# Design review: a minibinder against a viral tail completion protein

Target, the tail completion protein of a prokaryotic dsDNA virus: METNNLERYLESFGKYIVKQARTNLTKGKKNVDKNLYNSLSFKVVEDSGGFTLKLYMSDYGKYVDKGVSGTKKAQKYTDYKGETKTTPYKRAKQPPSGLIERWIKKRGIRGRVDKKWKSAGNKGGQFITDKSFAFLISRSIKFNGTKGISFFQRPLMLGLKRFRNEMLSAVKKDILNTLDKAPNTTVK

Starting binder, 65 residues: DDDDDKVEDDKNTLRLTVTSRFSFEKTSDDGTPETLIVTVTITITIDKETGEIELTLFLTFTFTS

Structure prediction before any mutation:
Amino acid sequence: METNNLERYLESFGKYIVKQARTNLTKGKKNVDKNLYNSLSFKVVEDSGGFTLKLYMSDYGKYVDKGVSGTKKAQKYTDYKGETKTTPYKRAKQPPSGLIERWIKKRGIRGRVDKKWKSAGNKGGQFITDKSFAFLISRSIKFNGTKGISFFQRPLMLGLKRFRNEMLSAVKKDILNTLDKAPNTTVK
Amino acid sequence: DDDDDKVEDDKNTLRLTVTSRFSFEKTSDDGTPETLIVTVTITITIDKETGEIELTLFLTFTFTS
Repeated sequence: METNNLERYLESFGKYIVKQARTNLTKGKKNVDKNLYNSLSFKVVEDSGGFTLKLYMSDYGKYVDKGVSGTKKAQKYTDYKGETKTTPYKRAKQPPSGLIERWIKKRGIRGRVDKKWKSAGNKGGQFITDKSFAFLISRSIKFNGTKGISFFQRPLMLGLKRFRNEMLSAVKKDILNTLDKAPNTTVK
Repeated sequence: DDDDDKVEDDKNTLRLTVTSRFSFEKTSDDGTPETLIVTVTITITIDKETGEIELTLFLTFTFTS
């Protein structure tokens, strides 16, 4: 039996997931260098027993999707079923502050000394260097972790609501095409 | 279409087994209607860490008259 409609459907589903994941990264402001955005791809692989839809992203993507717990705070994400889960990724390492510095410069984000800290010898309301701000952000990530934004889980959730019926419709078309090559076949 | 879905939700893996039946009519050369029932069983395995989806398809064919 040829499975062209099933394969086409799986290609369409993969395209949907990647497109929606990219949109979610843009909404979540996680697209500073577009490295994660551009790393998103998919492939449908036919095997002797069926198909595998493979989804590709940079290794960093899973930490953005599900978050990472810090040393002081457990982090959560919303899974593909819409349920709040604790991330399986623990012990957020302090990310390289140079990467953070590049990101804040690209976004035009600047840190300021808190005005409440004037009595502690700080100059409230003044900008700190991008390097110092990046270090403070980096250390905060180590202690608190990062919340997951579910950029991949959400499109999987929405897609799976219709996946069963749409997949079976494609399979039915492939069965029909096979049977149409046999004489006297009618779909009831 | 009669459906019989089974869900297995483990720590690392979600497995869905979908069973559906399609009925097709075939008219033989003498005009006698024949019914072909195709039972489709699809096993969908989702790796919860990577999001990889593996799909296997199994069909059985049953003829009735």

The site combined a largely hydrophobic helical face of the target (Phe152 to Leu179), an exposed strand (Gly50 to Tyr56), the loop around Tyr80 and the C-terminal tail (Asn184 to Lys188). The binder laid its strands across the helical face and paired its fourth strand with the target's.

Every structure and outcome here was computed, and none was measured. Each variant was made from, and compared with, the reference, meaning the best design up to that point. Substitutions were always in the binder.

## 1. Glu25 to Met

Glu25, in strand 2, formed a backbone hydrogen bond with target Thr186 and a salt bridge with Lys188. The substitution seemed not to matter for predicted binding and was not kept. Met25 made no lasting contact, suggesting that this exposed charge pair contributed little.

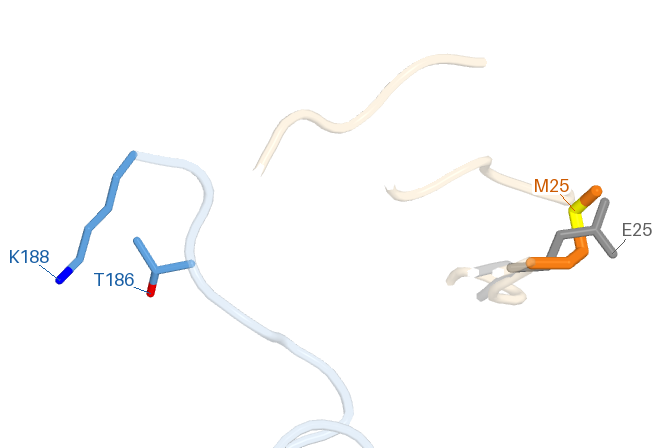
Glu25 to Met near target Thr186 and Lys188, with the old side chain gray, the new one orange and target residues blue. Here and below, any dashes link polar atoms that lie close in one sampled model; the discussion ignores those that don't recur across predictions.

## 2. Glu25 to Asp

This substitution kept the charge that paired with target Lys188 but shortened its reach. It probably left predicted binding about as tight, and the reference stood. Asp25 only brushed target Thr186, again suggesting that the salt bridge was dispensable.

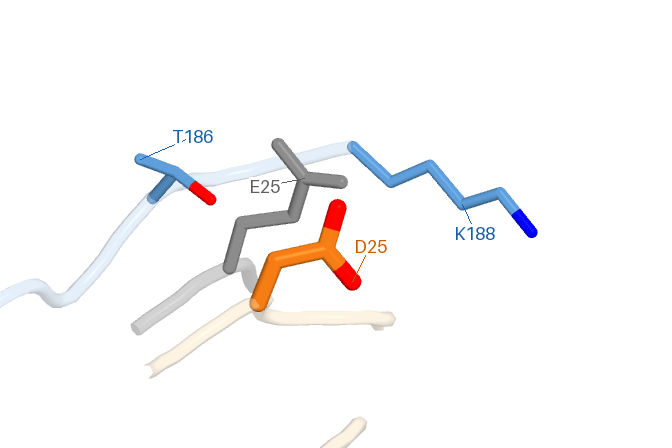
Glu25 to Asp beside target Thr186 and Lys188.

## 3. Ser28 to Ile

Ser28, in strand 2, grazed target Asn184. With isoleucine there, the target was predicted to be held about equally tightly, and Ser28 stayed. Ile28 found no steady partner, so its hydrophobic bulk apparently went unused.

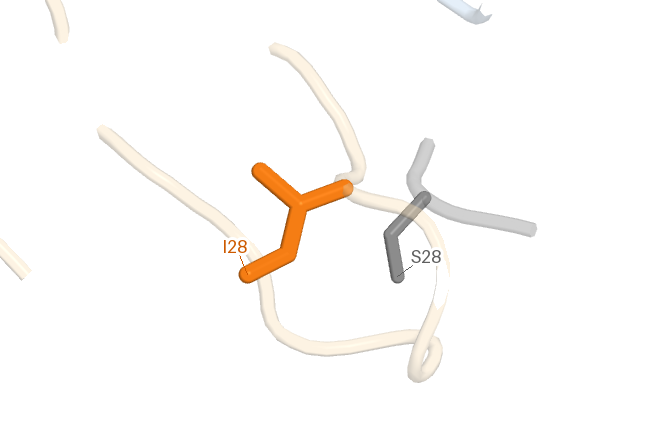
Ser28 to Ile, with no target residue close enough to draw.

## 4. Asp9 to Leu, Asp29 to Phe and Leu57 to Val

On the target, Asp9 formed a salt bridge with Lys81, Asp29 hydrogen-bonded to Asn184, and Leu57 paired its backbone with Gly49. The combination seemed to hurt predicted binding and was dropped. No reliable binding arrangement emerged, so lost polar contacts could not be separated from the smaller side chain in strand 4.

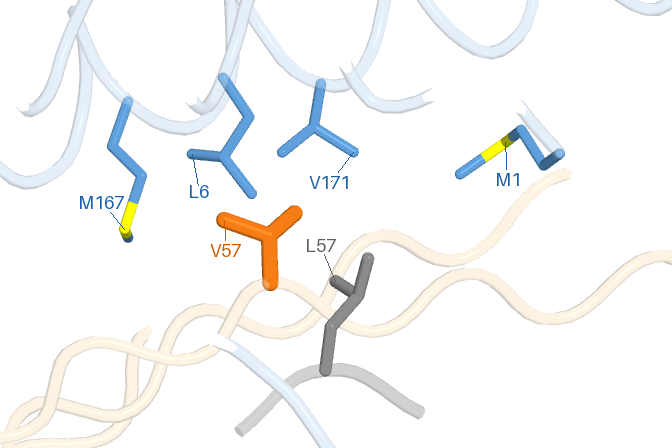
Leu57 to Val among target Met1, Leu6, Met167 and Val171.

## 5. Leu55 to Lys and Leu59 to Met

In strand 4, binder Leu55 paired with target Phe51 and packed against Met167, while Leu59 touched target Met1. The variant was predicted to bind less tightly and was discarded. Its placement was uncertain. Burying a lysine among hydrophobic residues was a plausible cost, though neither substitution was tested alone.

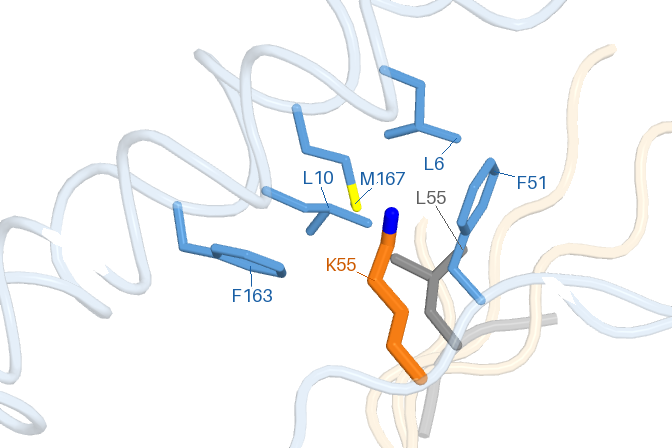
Leu55 to Lys near target Leu6, Leu10, Phe51, Phe163 and Met167.

## 6. Phe22 to Met

Phe22, in strand 2, rested against target Lys172 and Ile175. With methionine, the target was predicted to be held more tightly, and this became the reference. Met22 retained only the Lys172 contact, while binder Asp9 gained a hydrogen bond to target Tyr80. A flexible side chain may have let the sheet settle better, but the local contacts did not explain the gain.

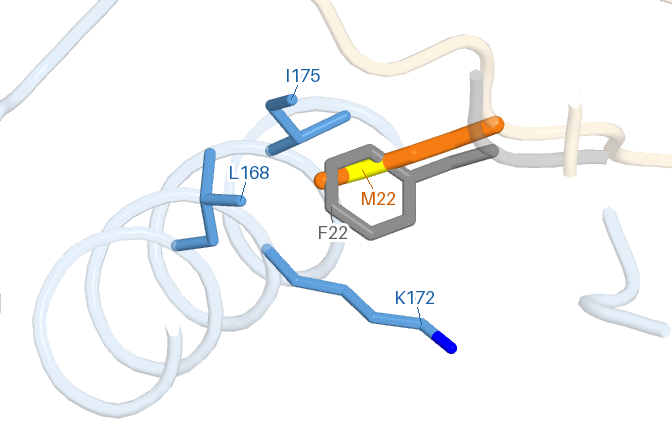
Phe22 to Met beside target Leu168, Lys172 and Ile175.

## 7. Glu52 to Asp and Ile53 to Val

Glu52 lay against target Thr52 and Lys54. Ile53 packed against target Phe13 and Leu53, pairing with the latter's backbone. Shortening both seemed to hurt predicted binding, and the variant was set aside. The binder shifted: Asp52 grazed target Met57, and Val53 met Phe152 but lacked a backbone partner. That lost pairing, along with lost packing on target Met167 and Leu168, may have explained the decline.

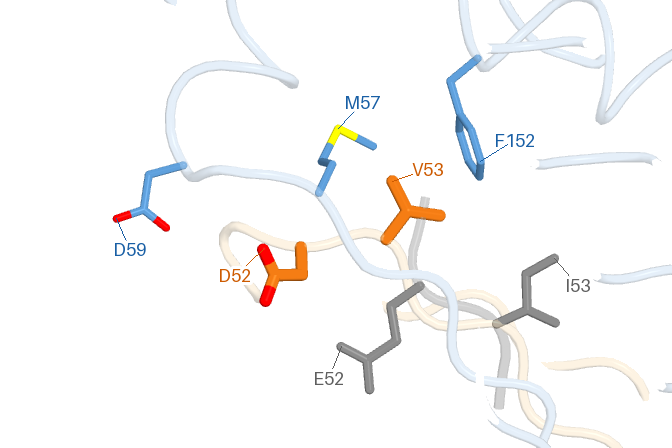
Glu52 to Asp and Ile53 to Val near target Met57, Asp59 and Phe152.

## 8. Val18 to Ser, Lys26 to Gly and Ile53 to Val

Val18 packed against target Arg164 and Leu168, Lys26 against Thr185, and Ile53 against Phe13 and Leu53. Together the substitutions were predicted to tighten binding, and all were carried forward.

The binder shifted, with strand 4 pairing two residues further along the target strand. Val53 now hydrogen-bonded to the backbone of target Leu55 and packed against that residue, Phe152 and Leu156. Ser18 and Gly26 hardly touched the target. The new register may have seated the sheet better, but no single substitution could be credited, and Val53 had also appeared in the preceding, weaker-ranked variant.

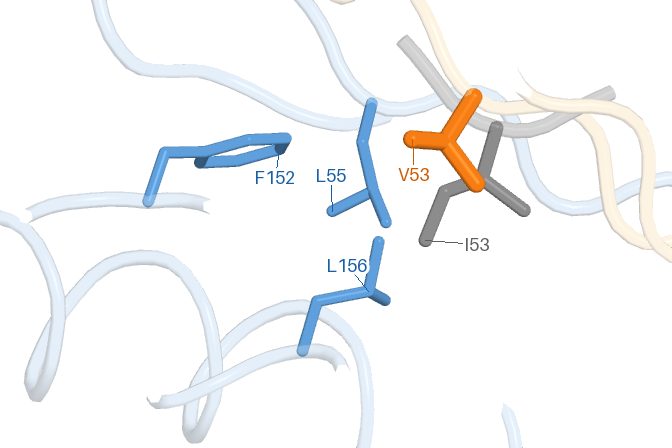
Ile53 to Val among target Leu55, Phe152 and Leu156.

## 9. Glu25 to Leu, Val53 to Glu and Leu55 to Met

Glu25 skimmed the target's tail, Val53 sat against target Leu55, Phe152 and Leu156, and binder Leu55 packed against target Leu53 and Phe163. The variant was predicted to hold the target far more weakly and was rejected. It had no dependable placement. A carboxylate in the hydrophobic pocket of Val53 was the likeliest cause, though it was not isolated.

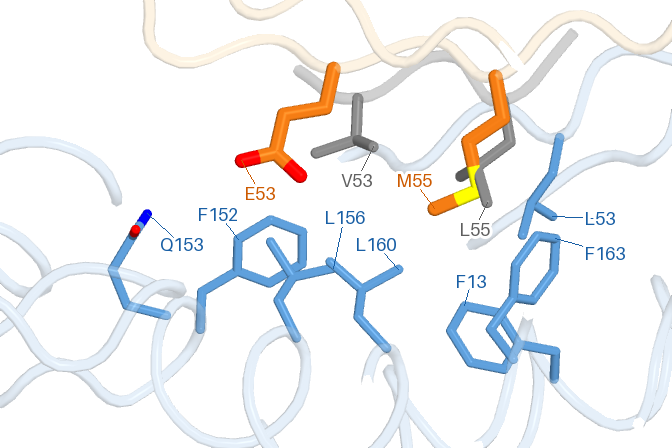
Val53 to Glu and Leu55 to Met near target Leu53, Phe152, Leu156 and Phe163.

## 10. Phe24 to Trp

Phe24 nestled between the target's helix (Lys172, Ile175, Leu176, Leu179) and tail (Thr185, Val187). Tryptophan seemed to hurt predicted binding, so Phe24 stayed. Trp24 lost Leu179 and Thr185, and binder Met22 lost target Val171, suggesting that the larger ring fitted this pocket less well.

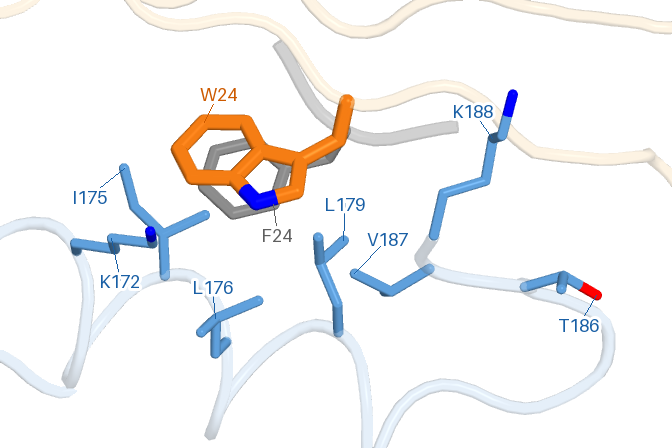
Phe24 to Trp beside target Lys172, Ile175, Leu176, Leu179 and Val187.

## 11. Phe24 to Leu, Leu55 to Val and Leu57 to Ala

Phe24 filled the pocket between the target's helix and tail. Binder Leu55 packed against target Leu53 and Phe163, and Leu57 against Leu6 and Met167. Predicted binding was far weaker, and the reference stood. No convincing complex was modelled, perhaps because shrinking all three side chains left the hydrophobic interface underfilled.

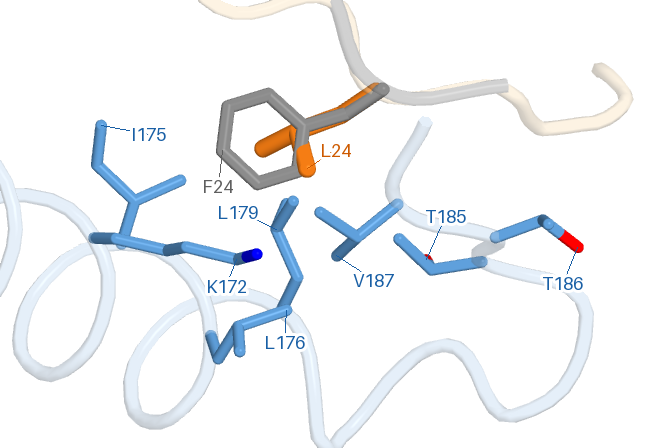
Phe24 to Leu near target Ile175, Leu176, Leu179 and Val187.

## 12. Val38 to Ala, Val53 to Ser and Glu54 to Tyr

On the target, Val38 packed against Ile175, Val53 against Leu55, Phe152 and Leu156, and Glu54 against Lys54. The variant was expected to hold the target much more weakly and was not adopted. Ala38 scarcely reached Ile175, Ser53 kept its backbone pairing but lost Leu156, and Tyr54 still lay against Lys54. Thinner hydrophobic packing was a likely reason, though lost charge attraction could have contributed.

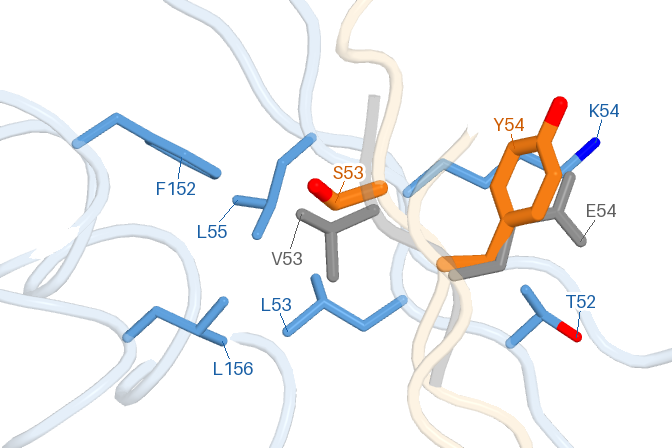
Val53 to Ser and Glu54 to Tyr near target Lys54, Leu55, Phe152 and Leu156.

## 13. Leu14 to Ala

Leu14, in strand 2, lightly touched target Tyr80. Alanine seemed to hurt predicted binding and was not kept. Ala14 still grazed Tyr80, while binder Glu49 lost its salt bridge with target Lys62. The local contacts gave no clear explanation, although alanine generally supports a strand less well than leucine.

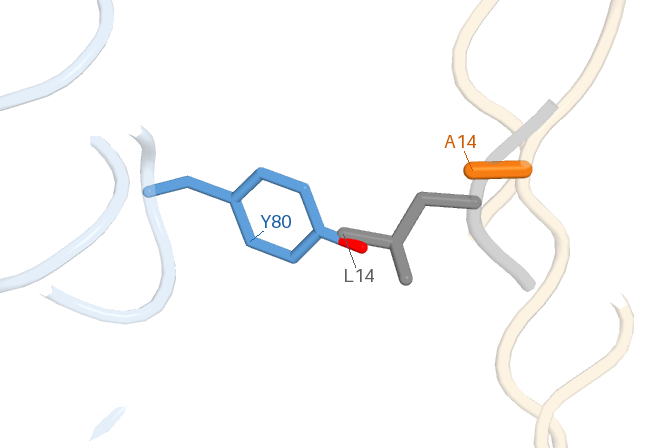
Leu14 to Ala beside target Tyr80.

## 14. Phe24 to Met and Glu52 to Ile

Phe24 occupied the pocket around target Ile175 and Leu179, and Glu52 lay against target Tyr56. The pair left predicted binding far weaker and was discarded. The binder could not be placed with confidence. Losing the ring at position 24 fitted the earlier results there, but Ile52 could also have been responsible.

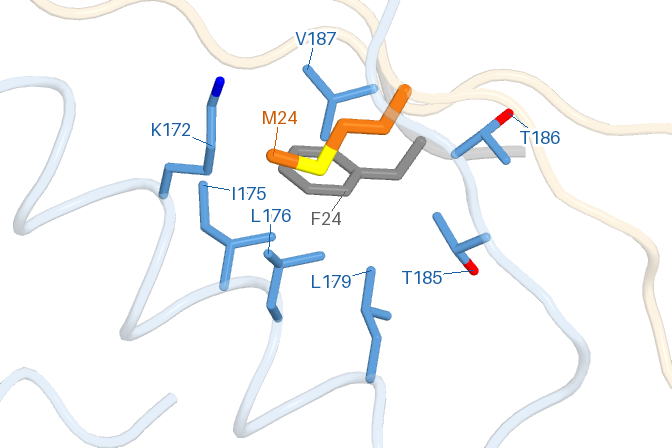
Phe24 to Met near target Ile175, Leu176, Leu179 and Val187.

## 15. Ile42 to Tyr and Leu57 to Ile

Ile42, in strand 3, packed against target Phe163, Arg164 and Met167. Leu57 touched target Leu6 and Met167 and paired with Phe51. With both substitutions the target was predicted to be held more tightly, and the variant became the reference.

Tyr42 kept the packing and added a hydrogen bond to Arg164. Ile57 kept Met167 and the backbone pairing, and exchanged Leu6 for Leu10 and Phe163. Fuller coverage around target Phe163 may have helped, though the credit could not be divided.

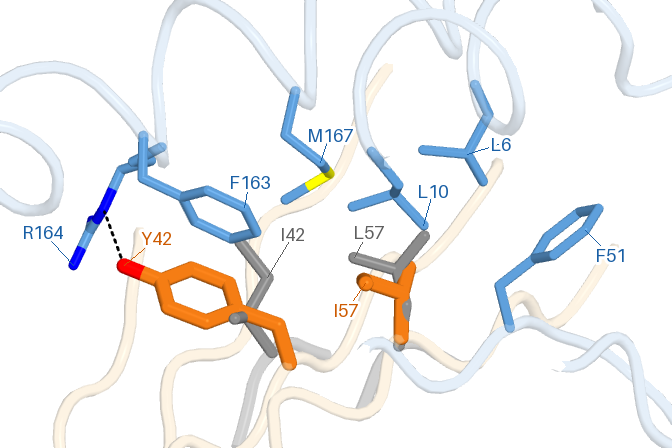
Ile42 to Tyr and Leu57 to Ile near target Leu10, Phe163, Arg164 and Met167.

## 16. Ile46 to Phe

Ile46, in strand 3, packed against target Tyr80. Phenylalanine seemed to help predicted binding and was carried forward. Phe46 kept that partner and binder Leu16 joined it, while binder Met22 reached target Leu168. Aromatic packing against Tyr80 plausibly outweighed the contacts that binder Asp3, Asp5 and Ser18 lost with target Arg164.

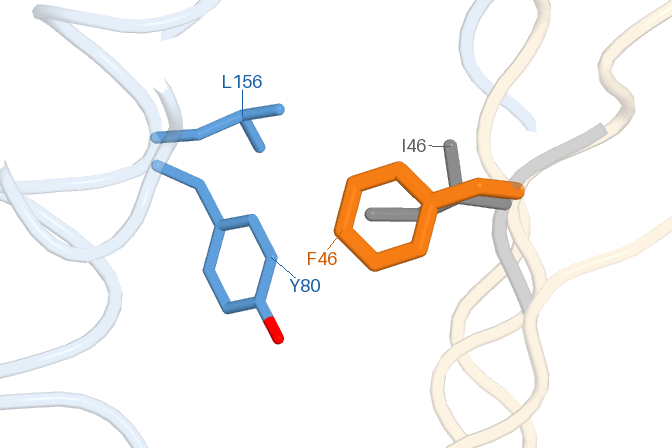
Ile46 to Phe near target Tyr80 and Leu156.

## 17. Glu52 to Asp

Glu52 rested against target Tyr56. Shortening it probably left predicted binding about as tight, and the reference stood. Asp52 still reached Tyr56, so either acid apparently suited this position in the shifted register.

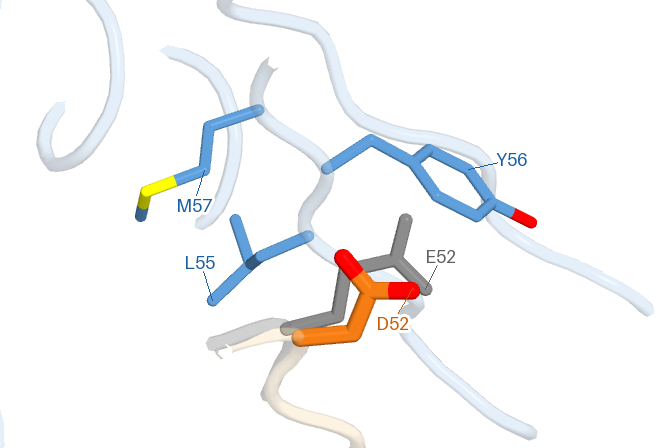
Glu52 to Asp near target Leu55, Tyr56 and Met57.

## What the target wanted from a binder

The best design overall came from variant 16: DDDDDKVEDDKNTLRLTSTSRMSFEGTSDDGTPETLIVTVTYTITFDKETGEVELTIFLTFTFTS

It carried Ser18, Met22, Gly26, Tyr42, Phe46, Val53 and Ile57. Its interface was modelled with confidence, and its predicted binding was far better than that of the starting binder.

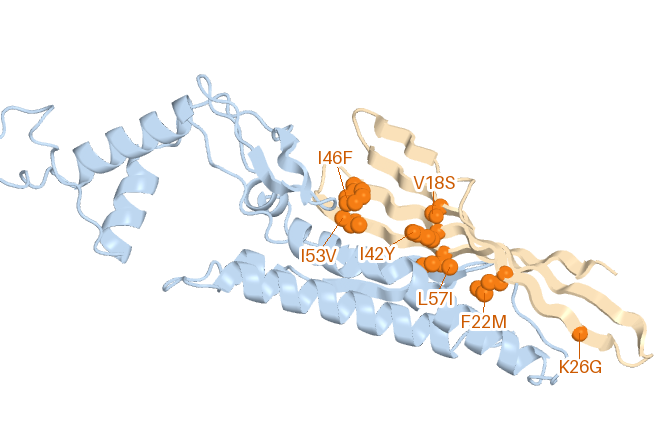
The final complex, with the target pale blue, the binder pale orange and side chains that differ from the start as orange spheres.

The predictions favored a sheet that extended the target's strand and covered its hydrophobic helical face. Binder residues 53, 55, 57 and 59 paired their backbones with target Leu55, Leu53, Phe51 and Gly49, respectively, and turned aliphatic side chains toward target Phe152, Phe163, Met167 and Val171. Binder Val38, Val40, Tyr42 and Ile44 continued that cover from target Ile175 to Leu160.

Single substitutions supported phenylalanine at binder position 24, in the pocket by target Ile175 and Leu179, and at 46, against target Tyr80. They also favored methionine over phenylalanine at 22 and leucine over alanine at 14. Binder positions 25 and 28 tolerated the changes tried, and 52 accepted either acid in the final design.

The predictions argued against tryptophan at 24. On the weaker evidence of combined substitutions, they also argued against smaller side chains at 24, 38, 55 and 57, serine at 53, and buried charge at 53 or 55.